The target is a YCII-related domain-containing protein.

Target sequence: MSTSAPQTPTKLIVLAAFVRDEEGELRPAFEPQECQSEIQAKHRAMLMASGGAYAGVLSWWREADLINGEFGEPVEIYRWGEVPEME

Starting nanobody, numbered sequentially along the chain: QVQLVESGGGVVQPGRSLRLSCAASGFTSTIILMGWYRQAPGKQRELVASIRVVLGRINYADSVKGRFTISRDNSKNTMYLQMNSLKPEDTAVYYCARLSLSSDDPYVGKMYWGQGTQVTVSS

Here is the predicted structure of the unmutated complex.
């Protein structure tokens, strides 16, 4: 019986942005997006933060075990403004 | 209600082809990955083929490269696995799966699984 290492673990790189709704709740401005690299994610996040459209911007990555559907701890790439707590 | 339903499995002779289908419904969140997995008796589940939807990348396990093709039809919300040149070692239960992000918790992805369809390749 052989063991093989498929394309997992892999890095799941995410960019999210947030706005406040009329009730004052922090809500995603759009569905969170996967990015191709940490550099791309950080650059896009910084542009979004400077653009004035969002209350908060967050980007992070995690290792993902796509065979078992398990994820490592998130590693922050960029944070600006009001974002949900990362616990 | 999120649902993934596989079809197209069966018993075939070595060297033949099968096409698996996976119909999806109820998904409202961003889809990161669509994939086919398989599990043979006594073995761990393995990823066979995947599409990274946003990134536009397709990956295959080395054992199926050149023989299997993953594809999708967005208008039917359906994913396919074309399996050519089937070998006895391809015998397994095949599952379709999706990885999505939750808009309520942007730090967590969630895998959704179908119930599986049996593929048996034997003389």
């Amino acid at each position: 019986m052989s063991t093989s290492a498929p394309q997992t673990p892999t890095k799941l790189i995410v960019l999210a942005a947030f706005v406040r709704d009329e009730e004052g709740e922090l809500r995603p401005a759009f569905e969170p997006q996967e990015c191709q690299s940490e550099i791309q994610a950080k650059h896009r996040a910084m542009l979004m933060a400077s653009g004035g459209a969002y209350a908060g911007v967050l980007s992070w990555w995690r290792e993902a075990d796509l065979i078992n559907g398990e994820f490592g701890e998130p590693v922050e790439i960029y944070r600006w403004g009001e974002v949900p707590e990362m616990e | 209600q999120v649902q993934l339903v596989e079809s197209g499995g069966g018993v075939v002779q070595p060297g033949r082809s099968l096409r698996l289908s996976c119909a999806a419904s109820g998904f409202t969140s961003t889809i990161i990955l669509m994939g086919w997995y398989r599990q043979a008796p006594g073995k761990q589940r393995e990823l066979v083929a995947s599409i990274r939807v946003v990134l536009g990348r397709i990956n295959y396990a080395d054992s199926v490269k050149g023989r299997f093709t993953i594809s999708r039809d967005n208008s039917k919300n359906t994913m396919y696995l074309q399996m050519n040149s089937l070998k006895p070692e391809d015998t397994a239960v095949y599952y379709c799966a999706r990885l999505s992000l939750s808009s309520d918790d942007p730090y967590v992805g969630k895998m959704y699984w179908g119930q599986g369809t049996q593929v048996t390749v034997s003389s």

Every structure and effect described here was computed by a model that predicts and rates the interface, and none was measured.

The first step was N59Q in the binder's CDR2, and its predicted outcome was no real change in binding. Neither asparagine nor the slightly longer glutamine made a lasting contact with the target, so there was probably little to gain or lose. The starting design remained the current lead.

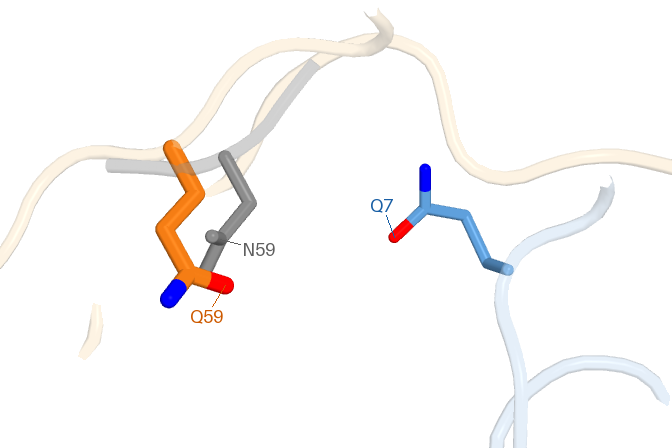
N59Q near target Q7, with the old side chain in gray, the new one in orange and the target residue in blue. Here and below, any dashes link polar atoms that lie close in one sampled model; the text goes by what most predictions agree on, which may be fewer bonds.

With L33F in CDR1 and V54Q in CDR2, the binder was predicted to hold the target more avidly. Binder L33 had only grazed target L66, whereas the larger phenylalanine packed against it. Binder V54 had rested on target E34, while glutamine hydrogen-bonded to the backbone of target P32 and E34 and lay against Q33. An amide can pair with a loop's exposed backbone in a way that a valine side chain cannot.

Hydrogen bonds also appeared from binder R52 to the backbone of target K11, and from binder S103 to target E31. Either mutation could have supplied the gain, and both were carried forward.

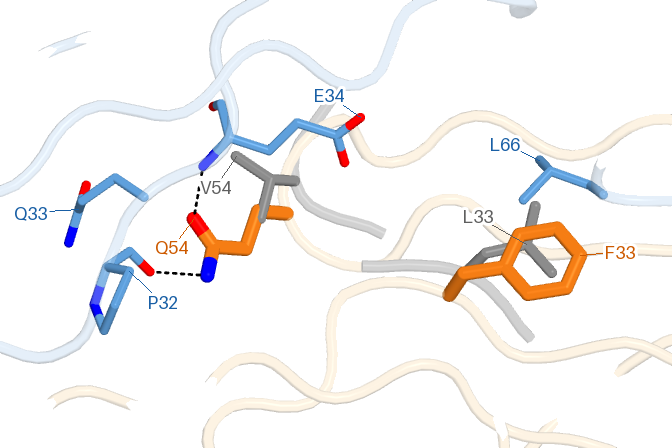
V54Q and L33F with target P32, Q33, E34 and L66.

The prediction for S103G in CDR3 was that binding would be no different. Glycine gave up the serine's hydrogen bond to target E31 and only brushed target P28 and P32, while binder R57 picked up a hydrogen bond to target Q36. Either the bond to E31 mattered little or the new one made up for it. The mutation was not kept.

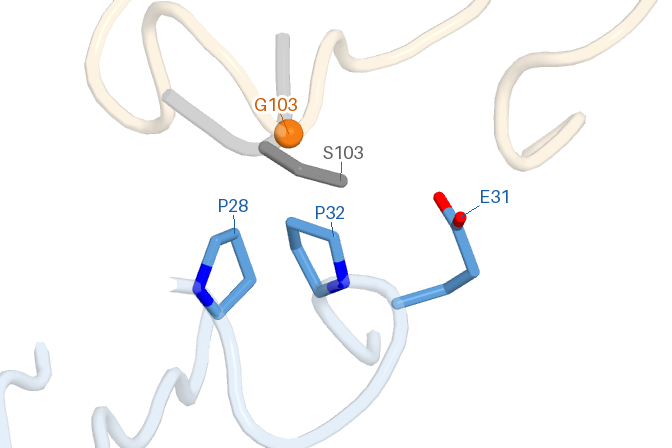
S103G with target P28, E31 and P32.

Relative to the current lead, a variant with R52G in CDR2 and S103A in CDR3 was expected to bind far worse. Binder R52 had formed a salt bridge with target E34 as well as its bond to the K11 backbone, and glycine replaced neither. Alanine at 103 lost the hydrogen bond to target E31. Packing also fell away between binder Q54 and target Q33, binder L101 and target P32, and binder M111 and target F71.

Since position 103 had just tolerated losing its hydroxyl, the likelier cause was the removal of the arginine, whose positive charge suited the acidic E34. Both mutations were dropped.

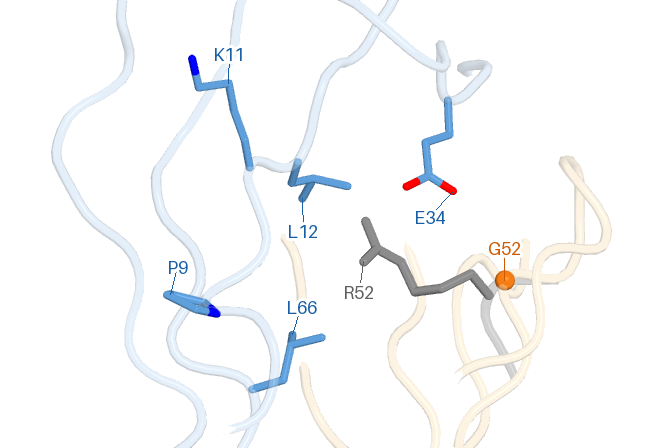
R52G with target P9, K11, L12, E34 and L66.

In the Y107W variant, the modelled interaction with the target was preserved. Like tyrosine, tryptophan at this CDR3 position sat against target L58, W60, P74 and M86, and its backbone still hydrogen-bonded to target R62. This largely hydrophobic patch seemed to accept either aromatic ring without rewarding the bigger one. The current lead kept its tyrosine.

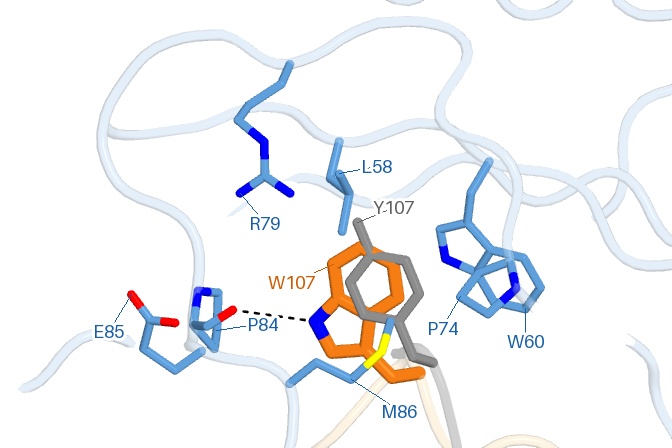
Y107W with target L58, W60, P74, R79, P84, E85 and M86.

The computed outcome of P106L, next door in CDR3, was essentially unchanged binding. Leucine kept the proline's packing on target A16 and F18 and also reached P32 and M86. However, the backbone hydrogen bond to target W60 disappeared, as did the bond from binder S103 to target E31. Extra nonpolar contact may have offset the polar losses, and proline stayed.

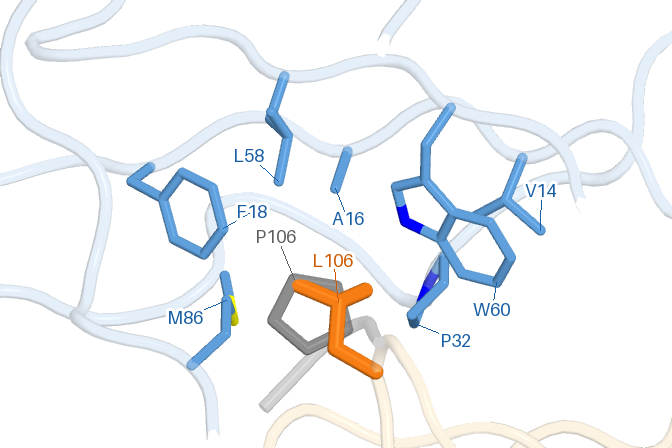
P106L with target V14, A16, F18, P32, L58, W60 and M86.

With F33K in CDR1 and D104W in CDR3, the binder was predicted to bind far less avidly. Lysine still touched target L66 and added a hydrogen bond to target T10. Tryptophan settled against target R27 and P28, where aspartate had only skimmed P28 and P84. Binder L99 and M111 gained packing too.

Against that, the binder's framework residue Y37 lost both its packing on target L66 and its hydrogen bond to that residue's backbone, and binder L101 came off target P32. A charge beside the hydrophobic L66 may have disturbed this area, though the step could not separate the two mutations. Neither was kept.

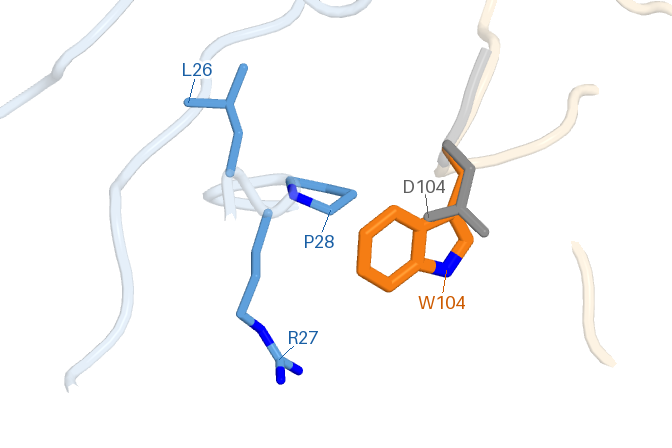
D104W with target L26, R27 and P28.

G109A in CDR3 was predicted to make binding stronger. Glycine had made glancing contact with target R62, and alanine extended that light touch to target L12 and F71. Around it, binder P106 gained packing on target P84, binder M111 traded target F71 for L66, and binder R52 lost its bond to the target K11 backbone.

These mixed changes offered no clear explanation. The added methyl group may have filled a little space or restricted the loop's flexibility. G109A joined the current lead.

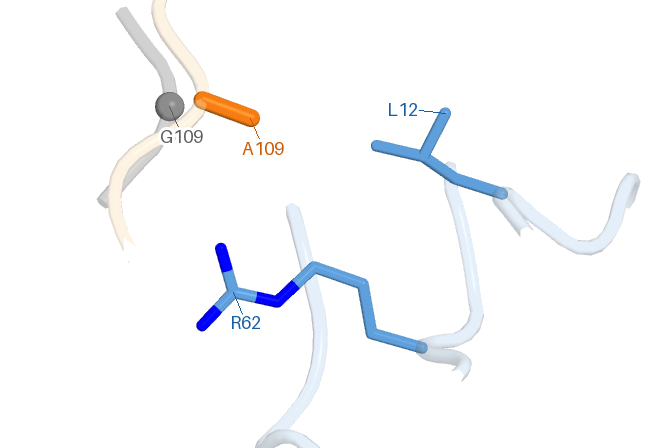
G109A with target L12 and R62.

Compared with that lead, I32M in CDR1 together with L101F in CDR3 was expected to bind far worse. Both side chains gained neighbours: methionine added target Q33 to the isoleucine's L12 and E34, and phenylalanine added target W60 to the leucine's V14 and P32. Yet binder Q54 lost its hydrogen bond to the target P32 backbone, and binder P106 lost its packing on target L58 and its backbone bond to W60. The longer or bulkier side chains may have pushed nearby residues out of place. The pair was discarded.

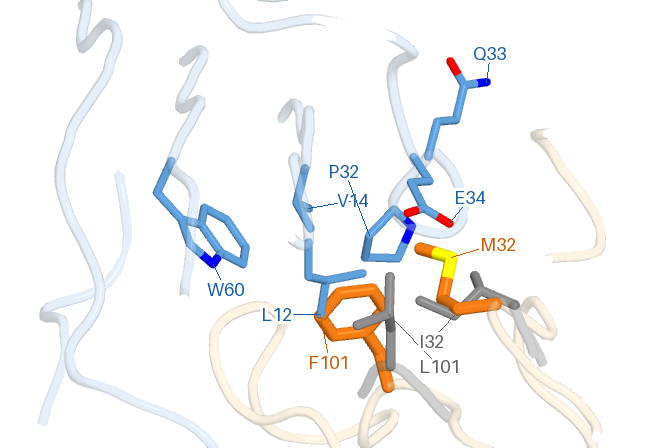
L101F and I32M with target L12, V14, P32, Q33, E34 and W60.

In the variant carrying L99G and S103D, both in CDR3, the modelled interaction was weakened. Glycine removed the leucine's packing on target F71, and aspartate lost the serine's faint contacts with target P28, E31 and P32. Binder M111 moved from target L66 back to F71, and hydrogen bonds gained by binder R52 and R57 did not rescue the design. Lost hydrophobic packing and a negative charge near target E31 were both plausible causes. The current lead was unchanged.

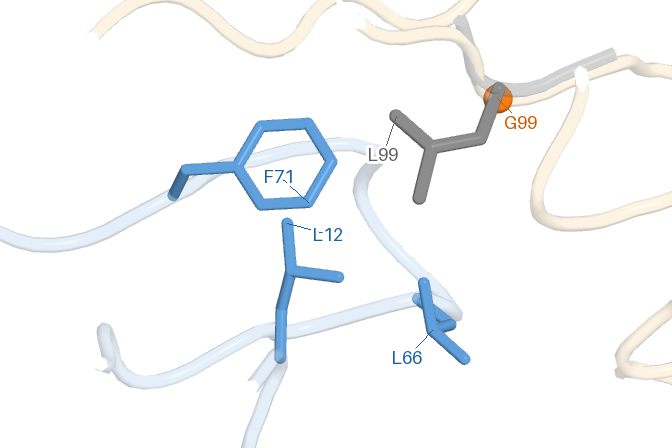
L99G with target L12, L66 and F71.

The predicted outcome of L55I in CDR2 was a loss of binding. Both isomers lay against target E34, C35 and Q36, so the contacts did not explain the difference. Isoleucine branches closer to the backbone and may have fitted this target loop less comfortably. Leucine was retained.

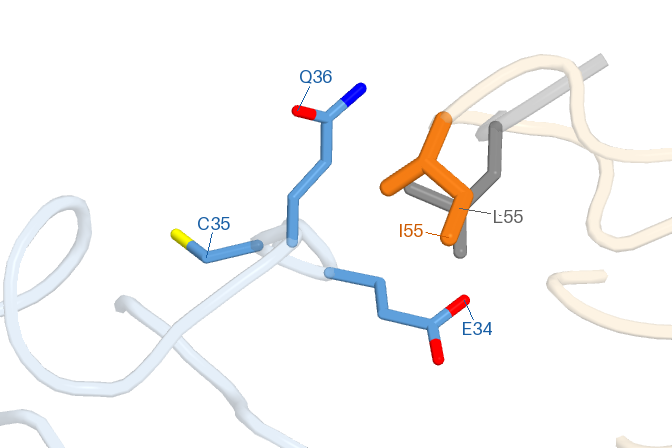
L55I with target E34, C35 and Q36.

With R57K in CDR2 and L101M in CDR3, the binder was expected to grip the target less tightly. Arginine had only just reached target Q36, and lysine found no stable partner. Methionine kept the leucine's contacts with target V14 and P32 and added W60, while binder I32 slipped off target L12. As with phenylalanine, reaching W60 from position 101 coincided with losses elsewhere, although a second mutation clouded the comparison each time. Neither change was carried forward.

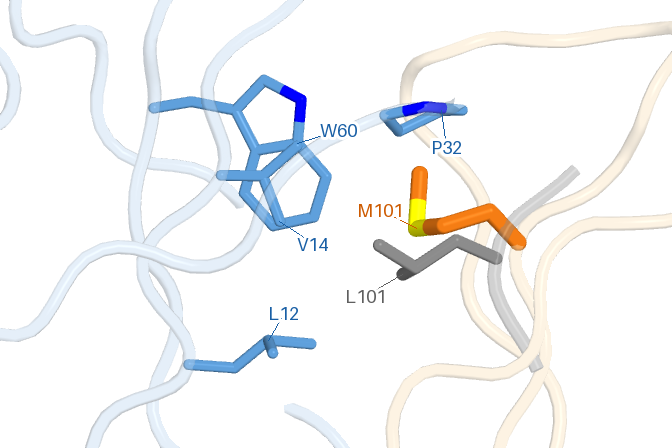
L101M with target L12, V14, P32 and W60.

According to the prediction, S103T would leave binding no different. Threonine packed against target E31 and P32, which the serine in the current lead touched only lightly. Together with the glycine result, this suggested that position 103 tolerated small, uncharged residues without contributing much. Serine stayed in place.

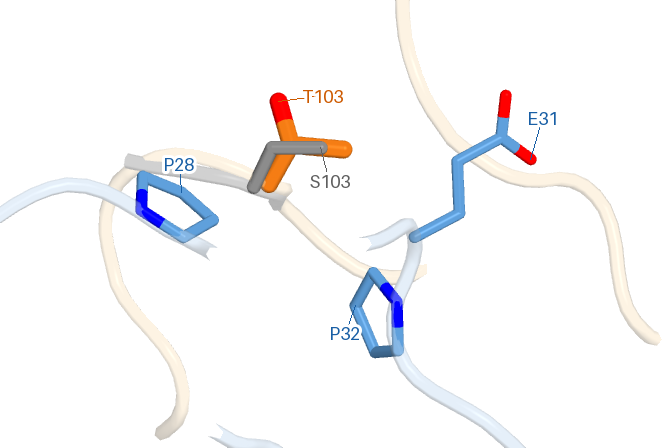
S103T with target P28, E31 and P32.

Relative to the current lead, Q54Y was predicted to bind worse. Tyrosine rested on target Q33 and E34 but lacked the glutamine's hydrogen bonds to the backbone of P32 and E34. Because this step changed position 54 alone, it supported the idea that those polar contacts were worth more than packing by a large ring. The glutamine was kept.

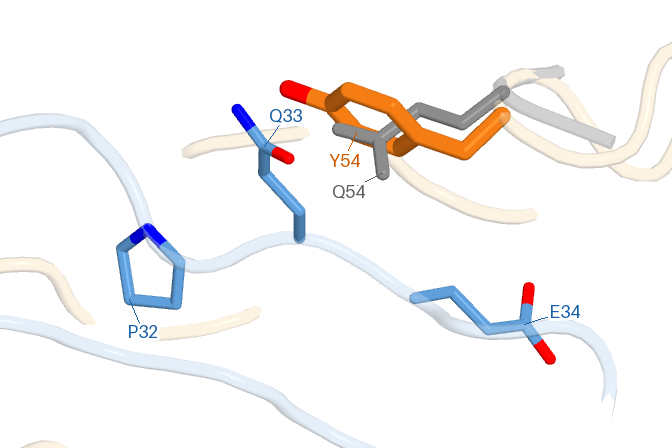
Q54Y with target P32, Q33 and E34.

In the S29H variant, the computed interaction held steady. This CDR1 serine had made only marginal contact with target E31, and histidine made no consistent contact at all. The position probably lay too near the edge of the interface to matter, and the mutation was left behind.

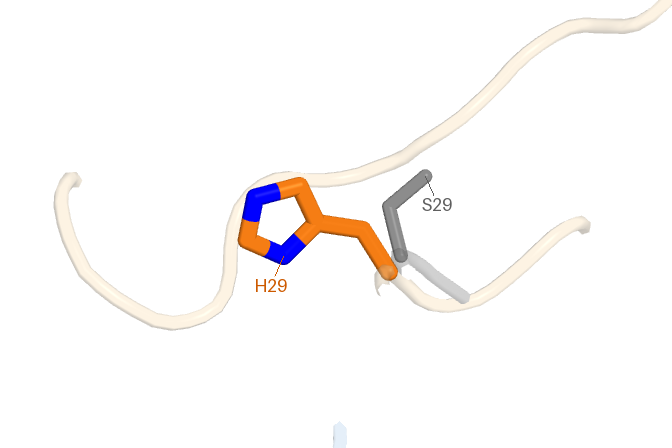
S29H, with no target residue close enough to be drawn.

The predicted outcome of V108G in CDR3 was a gain in binding. Valine and glycine each only grazed target R62, and binder P106 actually lost packing on target F18 and P84, so the contacts did not account for the gain. Glycine allows backbone angles that valine resists, which may have let the loop sit with less strain. The mutation was carried forward.

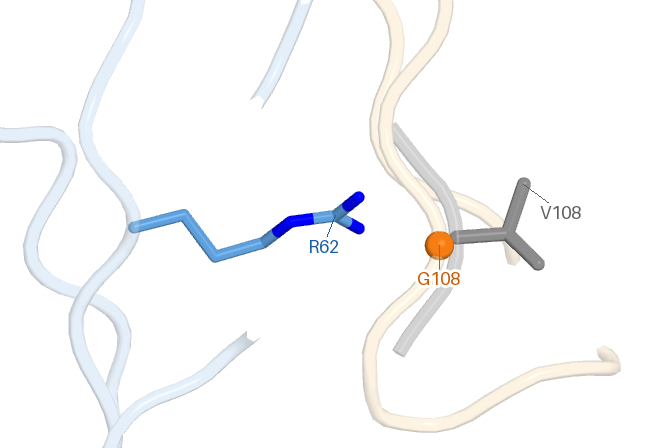
V108G with target R62.

The best design overall combined L33F, V54Q, V108G and G109A. It was predicted to bind far better than the starting nanobody, and its interface was modelled with confidence.

Final sequence: QVQLVESGGGVVQPGRSLRLSCAASGFTSTIIFMGWYRQAPGKQRELVASIRVQLGRINYADSVKGRFTISRDNSKNTMYLQMNSLKPEDTAVYYCARLSLSSDDPYGAKMYWGQGTQVTVSS

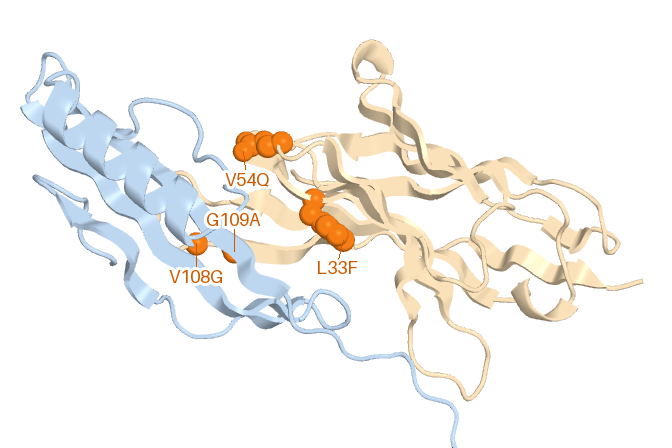
The whole final complex, with the target in pale blue, the binder in pale orange and the side chains that differ from the start as orange spheres.

Along the target loop from E31 to Q36, the predictions favored well-matched polar groups backed by close packing. That meant an arginine at binder position 52 for the salt bridge to target E34, a glutamine at 54 to bond with the loop's backbone, and leucine rather than isoleucine at 55. Binder T30 also hydrogen-bonded to target E31 in the final model, though it was never varied.

Elsewhere they favored mostly hydrophobic side chains. Binder F33, Y37 and M111 gathered around target L66, binder L99 and A109 met target F71, binder I32 covered target L12, and binder L101 lay on target V14 and P32. An aromatic residue at binder position 107, either tyrosine or tryptophan, suited the patch formed by target L58, W60, P74 and M86, while the backbone of binder P106 and Y107 bonded to target W60 and R62. Just after that aromatic residue, glycine at 108 and alanine at 109 were preferred.

The predictions argued against replacing the amide at binder position 54 with tyrosine. With less certainty, because these mutations came in pairs, they also disfavored stripping the side chain from 52 or 99, placing a charge at 33 or 103, and using longer or bulkier residues at 32, 101 or 104. Added contacts alone were a poor guide, since several variants that gained them gave up existing hydrogen bonds or packing and were predicted to bind worse.